The target was a bacterial PqqD family protein.

Target sequence: MLSSKEAAPMYGSLSLSTRLQIPEGVVHRDLEGELVLLNLDTGIYFGLDPVGTRIWHLLETGRTLSQVVSMLLEEYDVTEAQGRQDLERFIGQMLEKGLIAIANETVS

Starting antibody Fv, numbered sequentially along each chain: VH: QVQLQQSGPELEKPGASVKISCKASGYTFTFYAINWVKQSHGKSLEWIGLIFEAFDIISYNQKFRGKATLTVDKSSSTAYMDLLSLTSEDSAVYFCARDSEYLTGFGYWGSGTPVTVSS VL: DIELTQSPAIMSASPGEKVTMTCSASSSTLGFHWYQQKSGTSPKRWIYDASNLASGVPGRFSGSGSGNSYSLTISSVEAEDDATYYCQQRNIYIATFGSGTKVEIK

Folding the sequences together gives this model.
Amino acid sequence: MLSSKEAAPMYGSLSLSTRLQIPEGVVHRDLEGELVLLNLDTGIYFGLDPVGTRIWHLLETGRTLSQVVSMLLEEYDVTEAQGRQDLERFIGQMLEKGLIAIANETVS
Amino acid sequence: QVQLQQSGPELEKPGASVKISCKASGYTFTFYAINWVKQSHGKSLEWIGLIFEAFDIISYNQKFRGKATLTVDKSSSTAYMDLLSLTSEDSAVYFCARDSEYLTGFGYWGSGTPVTVSS
Amino acid sequence: DIELTQSPAIMSASPGEKVTMTCSASSSTLGFHWYQQKSGTSPKRWIYDASNLASGVPGRFSGSGSGNSYSLTISSVEAEDDATYYCQQRNIYIATFGSGTKVEIK
């Protein structure tokens, strides 16, 4: 599903030990428990629903994807398989659009 | 469902001002920029500017600075455009349009507000 | 300071023909999109990010290009494709539309 608007993210094989970070040029506004993110360098922006907002806050604190999945399973009524798939799709889209970044072993 | 409902046709005299409205529904109003576009009869589309309430961004096409003023009323989820010092060259249809996710174009459009300035 | 040059301004085609229109950008890479507008109606987002079809757009449409040169192709035109097609480049601060390519179906 590479050309459709609902195409699967290209990042479906991210490691659960991966840490993500918020790029320096990405700002946000919190509007009643939901966030809108804006990359000041590219102008790309996206509004997050409450679940996406929770995921973003968890990532902002430096948690690994494994930690994020575990917390989502405690907080929401989803199976591990569905929660992992939804998270990977979300993360893939956000990485592709420069609204989050991978914080590899060499954090600068 | 995302909808943008624009105010009705305007007929004005040269030198007057007009205020056009664009009422948004079906989404969180402040999360997306509202763009304004002019189309004179038989002519191409011209981008006028945008207003993005969440980040207090207002940006204009240089051609329309001093002609158009963009505002919003958050409580009614309504965007406004004022056109000042009207001339016959301002006669056109004016559209409001909302951005799509990730700045992937203007995915939602109002039906347009015709403005006619008598000569 | 973005300029978009669309070619041709007008074209005619018979049902079943392949048509291609072009849009040349004058500046560095920005977001690039196509819109369809039928007479008397609002524009519709048609192709976004150069090559992705918007929801509901028939598969006979395709877009390609990068940098300074983009094209929209209709592989086999149909009567309903009679419209004007506009290219656009933009970021959050500025947007510019091309002058349009009017496609007339005989």

All structures and effects described here were computed, and remain unverified by measurement.

The first mutant carried VH T30A, at a CDR-H1 threonine that only grazed target Leu31. This change greatly decreased the predicted affinity. No reliable pose was obtained, and so marginal a contact did not explain the loss. Thr30 may have helped to shape the loop.

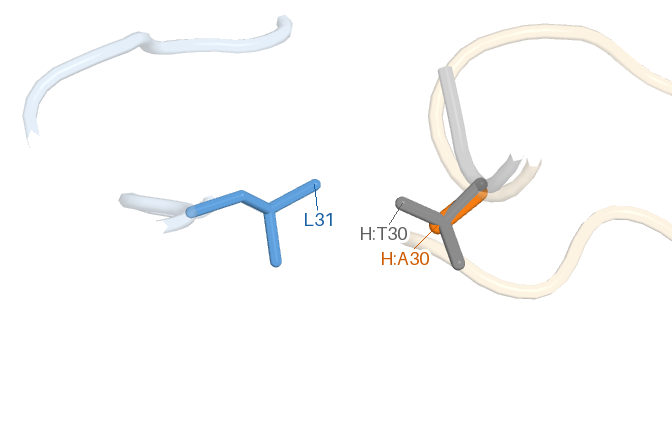
VH T30A overlaid on the earlier pose near target Leu31, with the old side chain gray, the new one orange and target residues blue. The close-ups each come from a single predicted structure, whose polar contacts are dashed; the text goes by what most predictions agree on, which may be fewer bonds.

In VH F31R/L103R, the original CDR-H1 Phe31 had rested against target Leu31, Glu34, Leu35, Val36 and Gly47, and CDR-H3 Leu103 against target Ile44 and Tyr45. The mutant was predicted to engage the target more strongly than the starting design and became the best design so far. VH Arg31 still touched target Leu31, formed a salt bridge with Glu34 and hydrogen-bonded to the Leu48 backbone. VH Arg103 kept the leucine's contacts and added a hydrogen bond to the target Gly43 backbone, while VL Arg90 gained one to that of Thr42. Arginine can pack with its stem and donate hydrogen bonds at its tip, which may have suited these sites, but neither mutation could be credited alone.

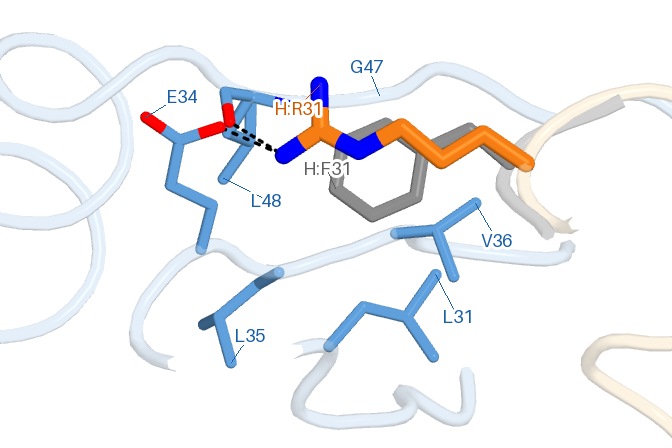
VH F31R with target Leu31, Glu34, Val36, Gly47 and Leu48.

VH Y102S/VL I92L altered both CDR3 loops. VH Tyr102 had packed against target Ile44, Phe46, Gln93, Lys97 and Leu99 and paired backbones with Tyr45, while VL Ile92 had touched target Asp41 and Thr42. With these mutations, the binder likely ranked below the best design so far. VL Leu92 preserved its contacts, but VH Ser102 had only a hydrogen bond to the target Tyr45 backbone. Removing the ring from a largely hydrophobic patch was the more plausible cause.

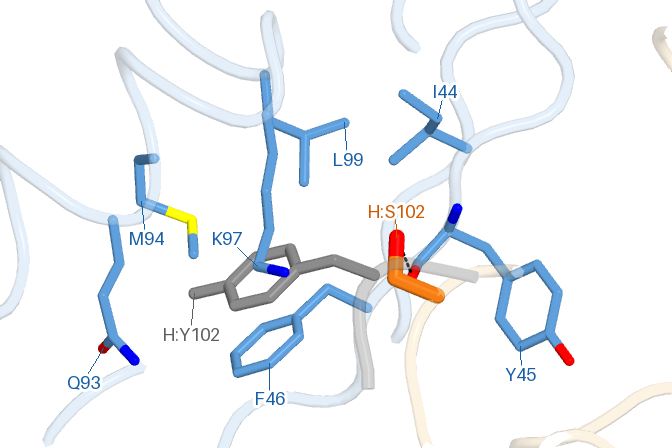
VH Y102S with target Ile44, Tyr45, Phe46, Lys97 and Leu99.

VH R31W/F52W replaced the arginine paired with target Glu34 and a CDR-H2 phenylalanine lying against target Tyr45. The changes sharply lowered the computed affinity. The model found no dependable pose, so lost charge pairing and crowding by either tryptophan were only conjectures.

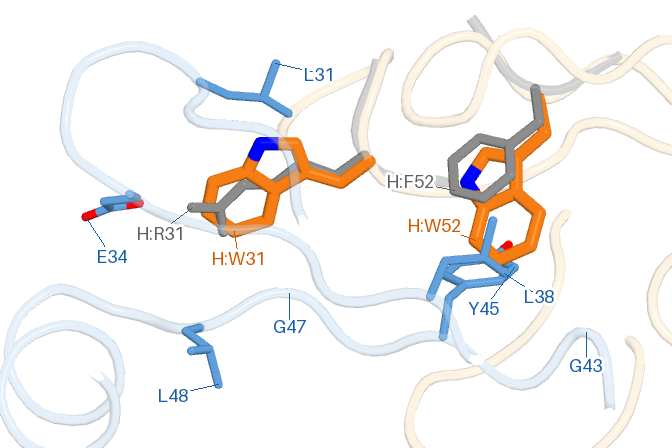
VH R31W/F52W overlaid on the earlier pose, with target Leu31, Glu34 and Tyr45.

VH R103L/VL Y93F removed the arginine bonded to the target Gly43 backbone and a CDR-L3 tyrosine that brushed target Leu38, Leu40 and Gly43. The mutant was predicted to bind about as strongly as the best design so far, which was retained. VH Leu103 packed against target Gly43, Ile44 and Tyr45, and VL Phe93 against target Leu38 and Gly43. Nonpolar contact may have offset the hydrogen bonds lost from VH Arg103 and VL Arg90.

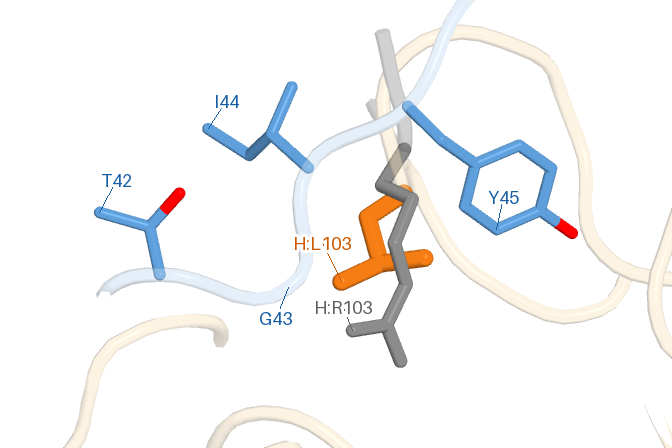
VH R103L with target Thr42, Gly43, Ile44 and Tyr45.

VH E101D shortened a CDR-H3 glutamate that lay against target Phe46. With this mutation, the binder likely ranked far below the best design so far. VH Asp101 made no stable contact, the pose shifted, and VH Tyr32, Ala33 and Tyr102 each lost an interaction with target Tyr45. Since the charge was unchanged, the glutamate's extra methylene was probably needed to reach the target's ring.

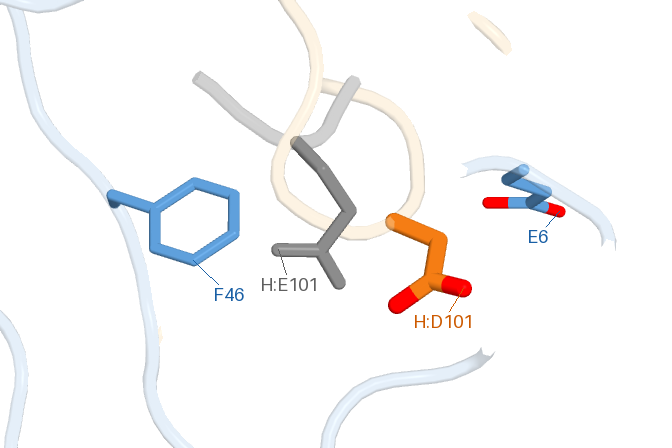
VH E101D with target Glu6 and Phe46.

VH Y32Q replaced a CDR-H1 tyrosine that packed against target Tyr45. The change greatly reduced the modelled affinity. VH Gln32 still touched that residue and even hydrogen-bonded to it, although VL Arg90 lost its bond to target Thr42. The contacts hardly accounted for so large an effect, but a flexible amide may have supported the site less well than an aromatic ring.

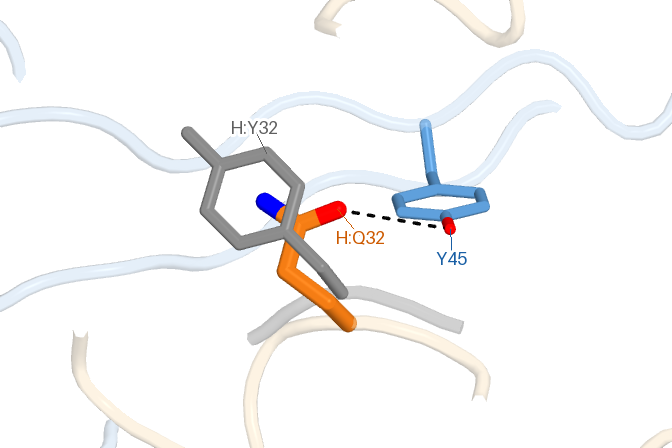
VH Y32Q with target Tyr45.

VH F55Y added a hydroxyl to the CDR-H2 ring that covered target Val27, His28, Arg29, Val36 and Leu38. The mutant was predicted to engage the target less strongly than the best design so far. VH Tyr55 hydrogen-bonded to the backbones of target Arg29 and Val36 but left Val27 and His28. The pose moved, and VH Tyr32 and Ala33 lost their hold on target Tyr45. Satisfying the hydroxyl apparently cost more in fit than it returned.

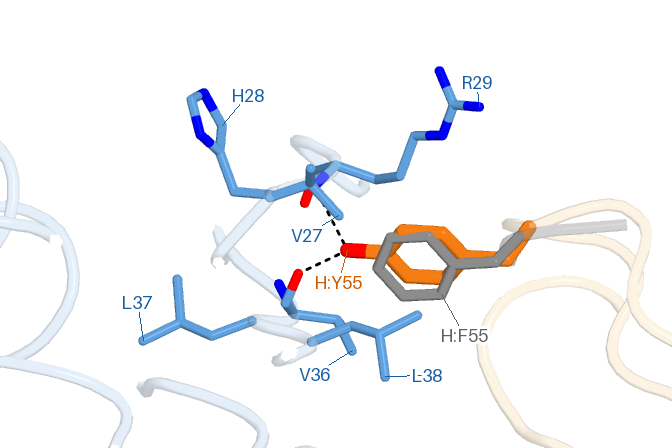
VH F55Y with target Val27, His28, Arg29, Val36 and Leu38.

VH A54L enlarged a CDR-H2 alanine that made only glancing contact with target Arg29, Leu31 and Val36. With this mutation, the binder likely ranked above the best design so far, and it took that place, carrying VH F31R/L103R forward. VH Leu54 packed against target Arg29 and Val36, and VH Thr28 reached target Leu31. Filling this space with a nonpolar side chain seemed to outweigh the loss of the VH Arg31 salt bridge and of the backbone pairing between VH Tyr102 and target Tyr45.

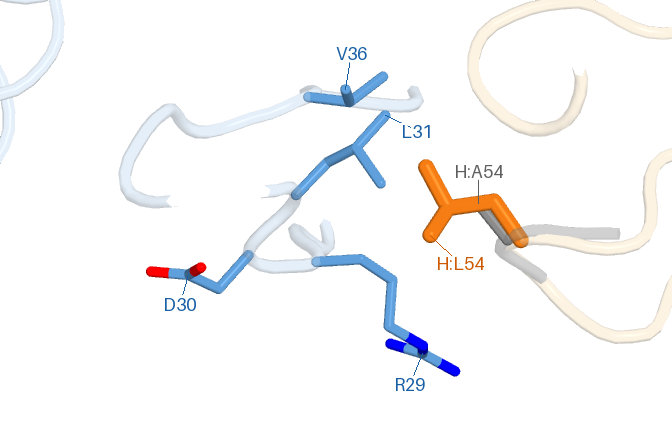
VH A54L with target Arg29, Asp30, Leu31 and Val36.

VH E101D/VL I92P changed the residues touching target Phe46 and Asp41, respectively. The pair decreased the predicted affinity. VL Pro92 contacted target Asp41 and Thr42, but VH Asp101 merely skimmed target Tyr45, and VH Asp99 lost its hydrogen bond to that residue. Losing the contact with target Phe46 was again a likely contributor.

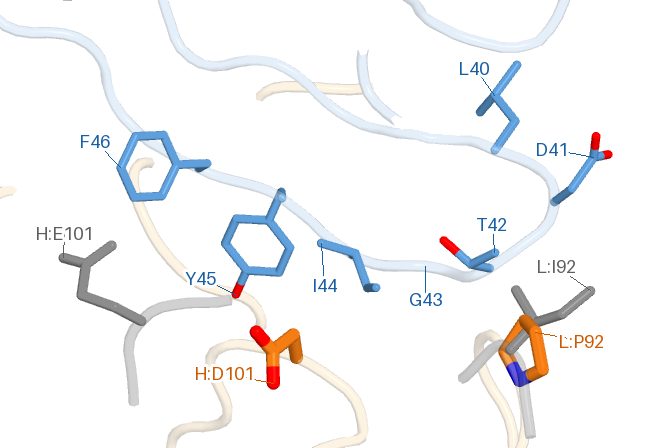
VH E101D/VL I92P with target Asp41, Thr42, Tyr45 and Phe46.

VH E101D/R103L replaced the glutamate on target Phe46 and the arginine spanning target Gly43, Ile44 and Tyr45. The mutant was expected to bind less strongly than the best design so far. VH Leu103 held target Ile44 and Tyr45, but VH Asp101 had no lasting partner, and VL Leu30 and Arg90 released target Thr42. Because leucine had been tolerated earlier, the aspartate was the likelier cause.

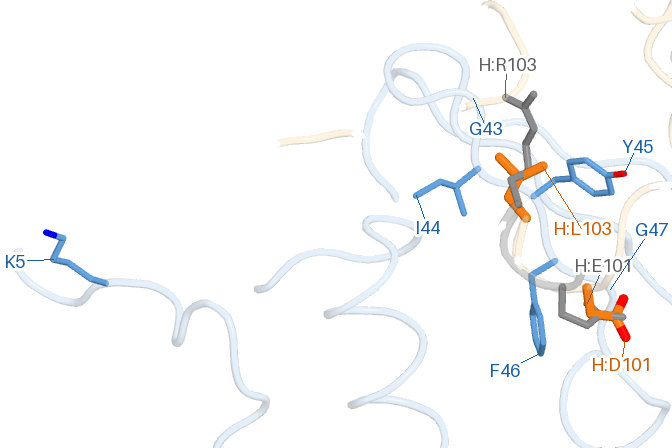
VH E101D/R103L with target Gly43, Ile44, Tyr45 and Phe46.

VH I57Y altered a CDR-H2 isoleucine at the fringe of target Leu38. With this mutation, the binder likely ranked well below the best design so far. VH Tyr57 found no stable contact, and VL Arg90 lost its bond to target Thr42. These small differences left the large drop unexplained, although the branched isoleucine may have supported its loop.

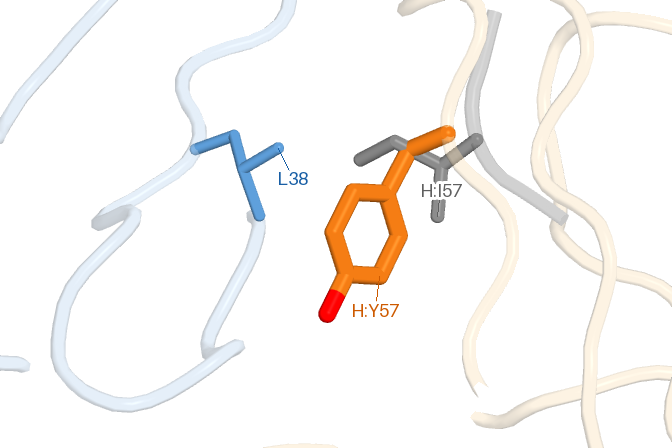
VH I57Y with target Leu38.

VH S100T/E101D changed a CDR-H3 serine with no persistent target contact and the adjacent glutamate on target Phe46. The changes markedly decreased the computed affinity. Neither new residue engaged the target steadily, and VH Arg103 lost its packing against target Tyr45. The result resembled that of E101D alone, leaving the threonine's contribution uncertain.

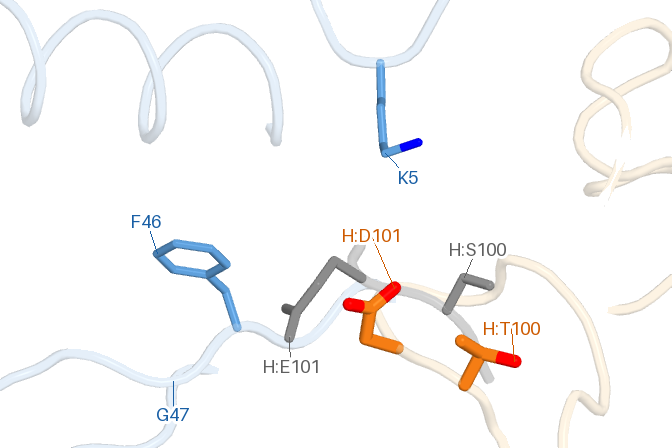
VH S100T/E101D with target Lys5, Phe46 and Gly47.

VH E101W put a large aromatic residue in place of the glutamate on target Phe46. The mutant was predicted to engage the target far less strongly than the best design so far. VH Trp101 only brushed target Gly47, the pose shifted, and VH Ala33 and Arg103 lost interactions with target Tyr45. The position seemed to need a slender side chain of the right length, with aspartate too short and tryptophan too bulky.

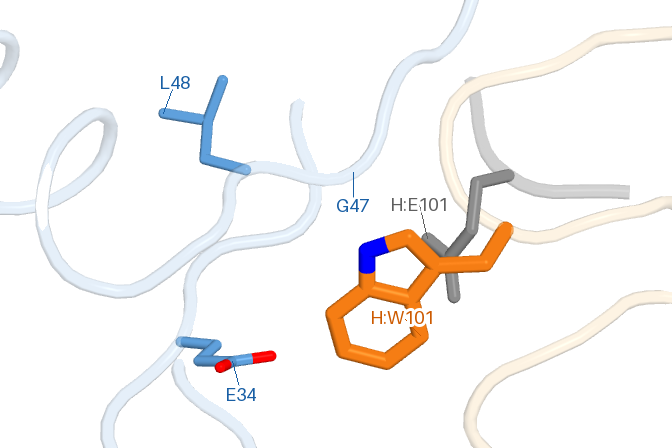
VH E101W with target Glu34, Gly47 and Leu48, the old binder overlaid on the new pose.

VH F52W/R103K changed two residues flanking target Tyr45, of which the arginine also contacted target Gly43 and Ile44. With these mutations, the binder likely ranked far below the best design so far. VH Trp52 touched target Leu38 as well as Tyr45, but VH Lys103 made no stable contact, and VH Ala33 lost its backbone hydrogen bond to target Tyr45. Positive charge alone appeared insufficient at VH position 103, although the tryptophan may have shared the blame.

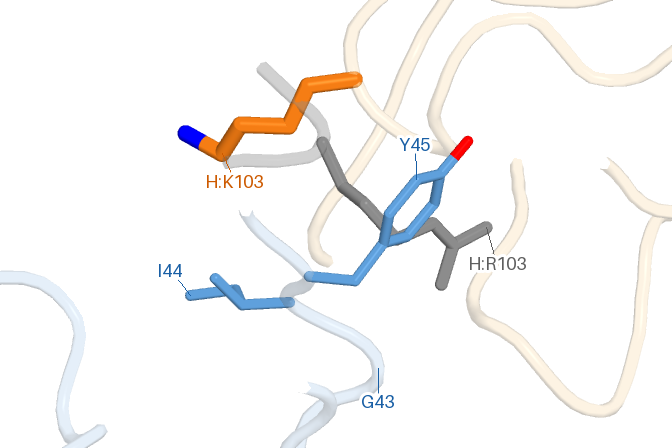
VH R103K with target Gly43, Ile44 and Tyr45.

VH R103H exchanged the same arginine, with its contacts from target Gly43 to Tyr45, for histidine. This change decreased the predicted affinity. VH His103 kept the hydrogen bond to target Gly43 and packed against Gly43 and Ile44, but missed Tyr45. VH Tyr102 also left target Ile44, and VL Arg90 lost its bond to Thr42. Reaching target Tyr45 may thus have mattered more than bonding to Gly43.

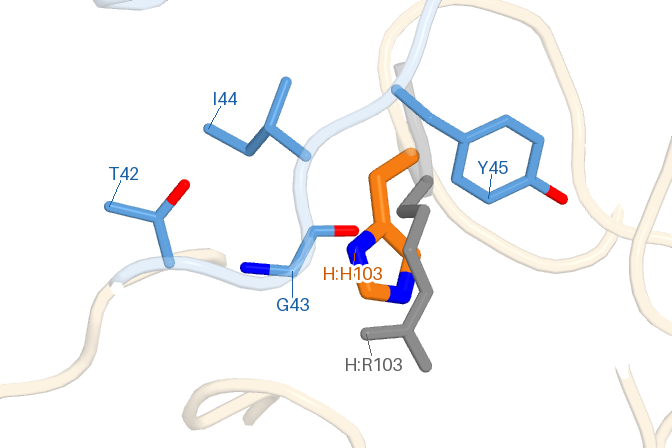
VH R103H with target Thr42, Gly43, Ile44 and Tyr45.

VH R103L/VL I92P replaced that arginine and the isoleucine touching target Asp41. The mutant was predicted to bind about as strongly as the best design so far and was not carried forward. VH Leu103 packed against target Ile44 and Tyr45, and VL Pro92 against Thr42. VH Glu101 and Tyr102 gained hydrogen bonds to the target backbone, possibly balancing those lost by VH Asp99, VH Arg103 and VL Arg90. Packing against target Tyr45 again distinguished leucine and arginine from histidine and lysine.

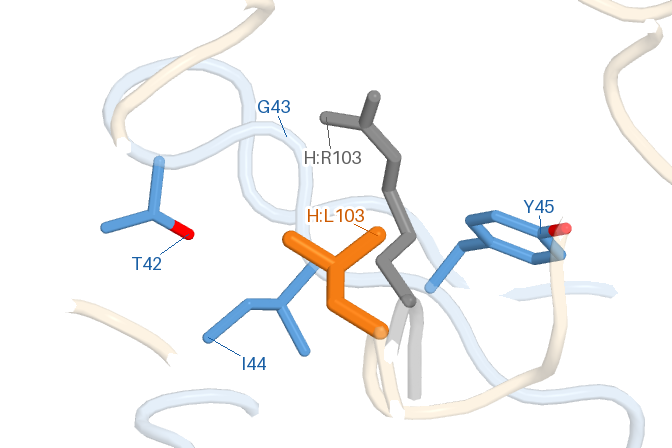
VH R103L with target Thr42, Gly43, Ile44 and Tyr45.

The best design overall carried VH F31R/A54L/L103R. It was predicted to bind far better than the starting design, with moderate confidence in the modelled interface.

Final sequence: VH: QVQLQQSGPELEKPGASVKISCKASGYTFTRYAINWVKQSHGKSLEWIGLIFELFDIISYNQKFRGKATLTVDKSSSTAYMDLLSLTSEDSAVYFCARDSEYRTGFGYWGSGTPVTVSS VL: DIELTQSPAIMSASPGEKVTMTCSASSSTLGFHWYQQKSGTSPKRWIYDASNLASGVPGRFSGSGSGNSYSLTISSVEAEDDATYYCQQRNIYIATFGSGTKVEIK

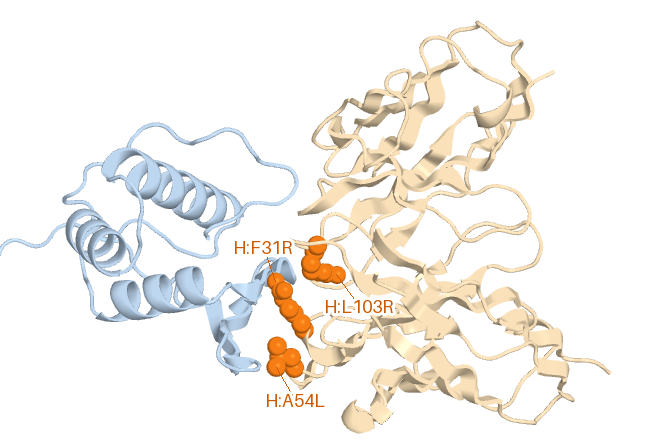
The final complex, with the target pale blue, the binder pale orange and side chains differing from the start as orange spheres.

The predictions favored a binder that enclosed target Tyr45, using aromatic VH Tyr32 and Phe52, hydrogen bonds from VH Asp99 and the Ala33 backbone, and arginine, or probably leucine, at VH position 103. Around target Phe46, they favored the reach of VH Glu101 and the ring of VH Tyr102. The strand surface bearing target Val27, Arg29, Val36 and Leu38 suited nonpolar VH Leu54 and Phe55. At the edges, VH Arg31 packed against target Leu31 and Gly47, VL Asp49 paired with target Lys97, and VL Arg90 bonded to the target Thr42 backbone, though none was tested alone.

The predictions disfavored aspartate or tryptophan at VH position 101, histidine at 103, and extra hydrogen bonds gained at the expense of aromatic packing at 32 or 55. Mutants containing VH Trp52, Ser102 or Lys103 also fared poorly, although each had a second mutation. VH Thr30 and Ile57 appeared best left unchanged, despite making little contact with the target.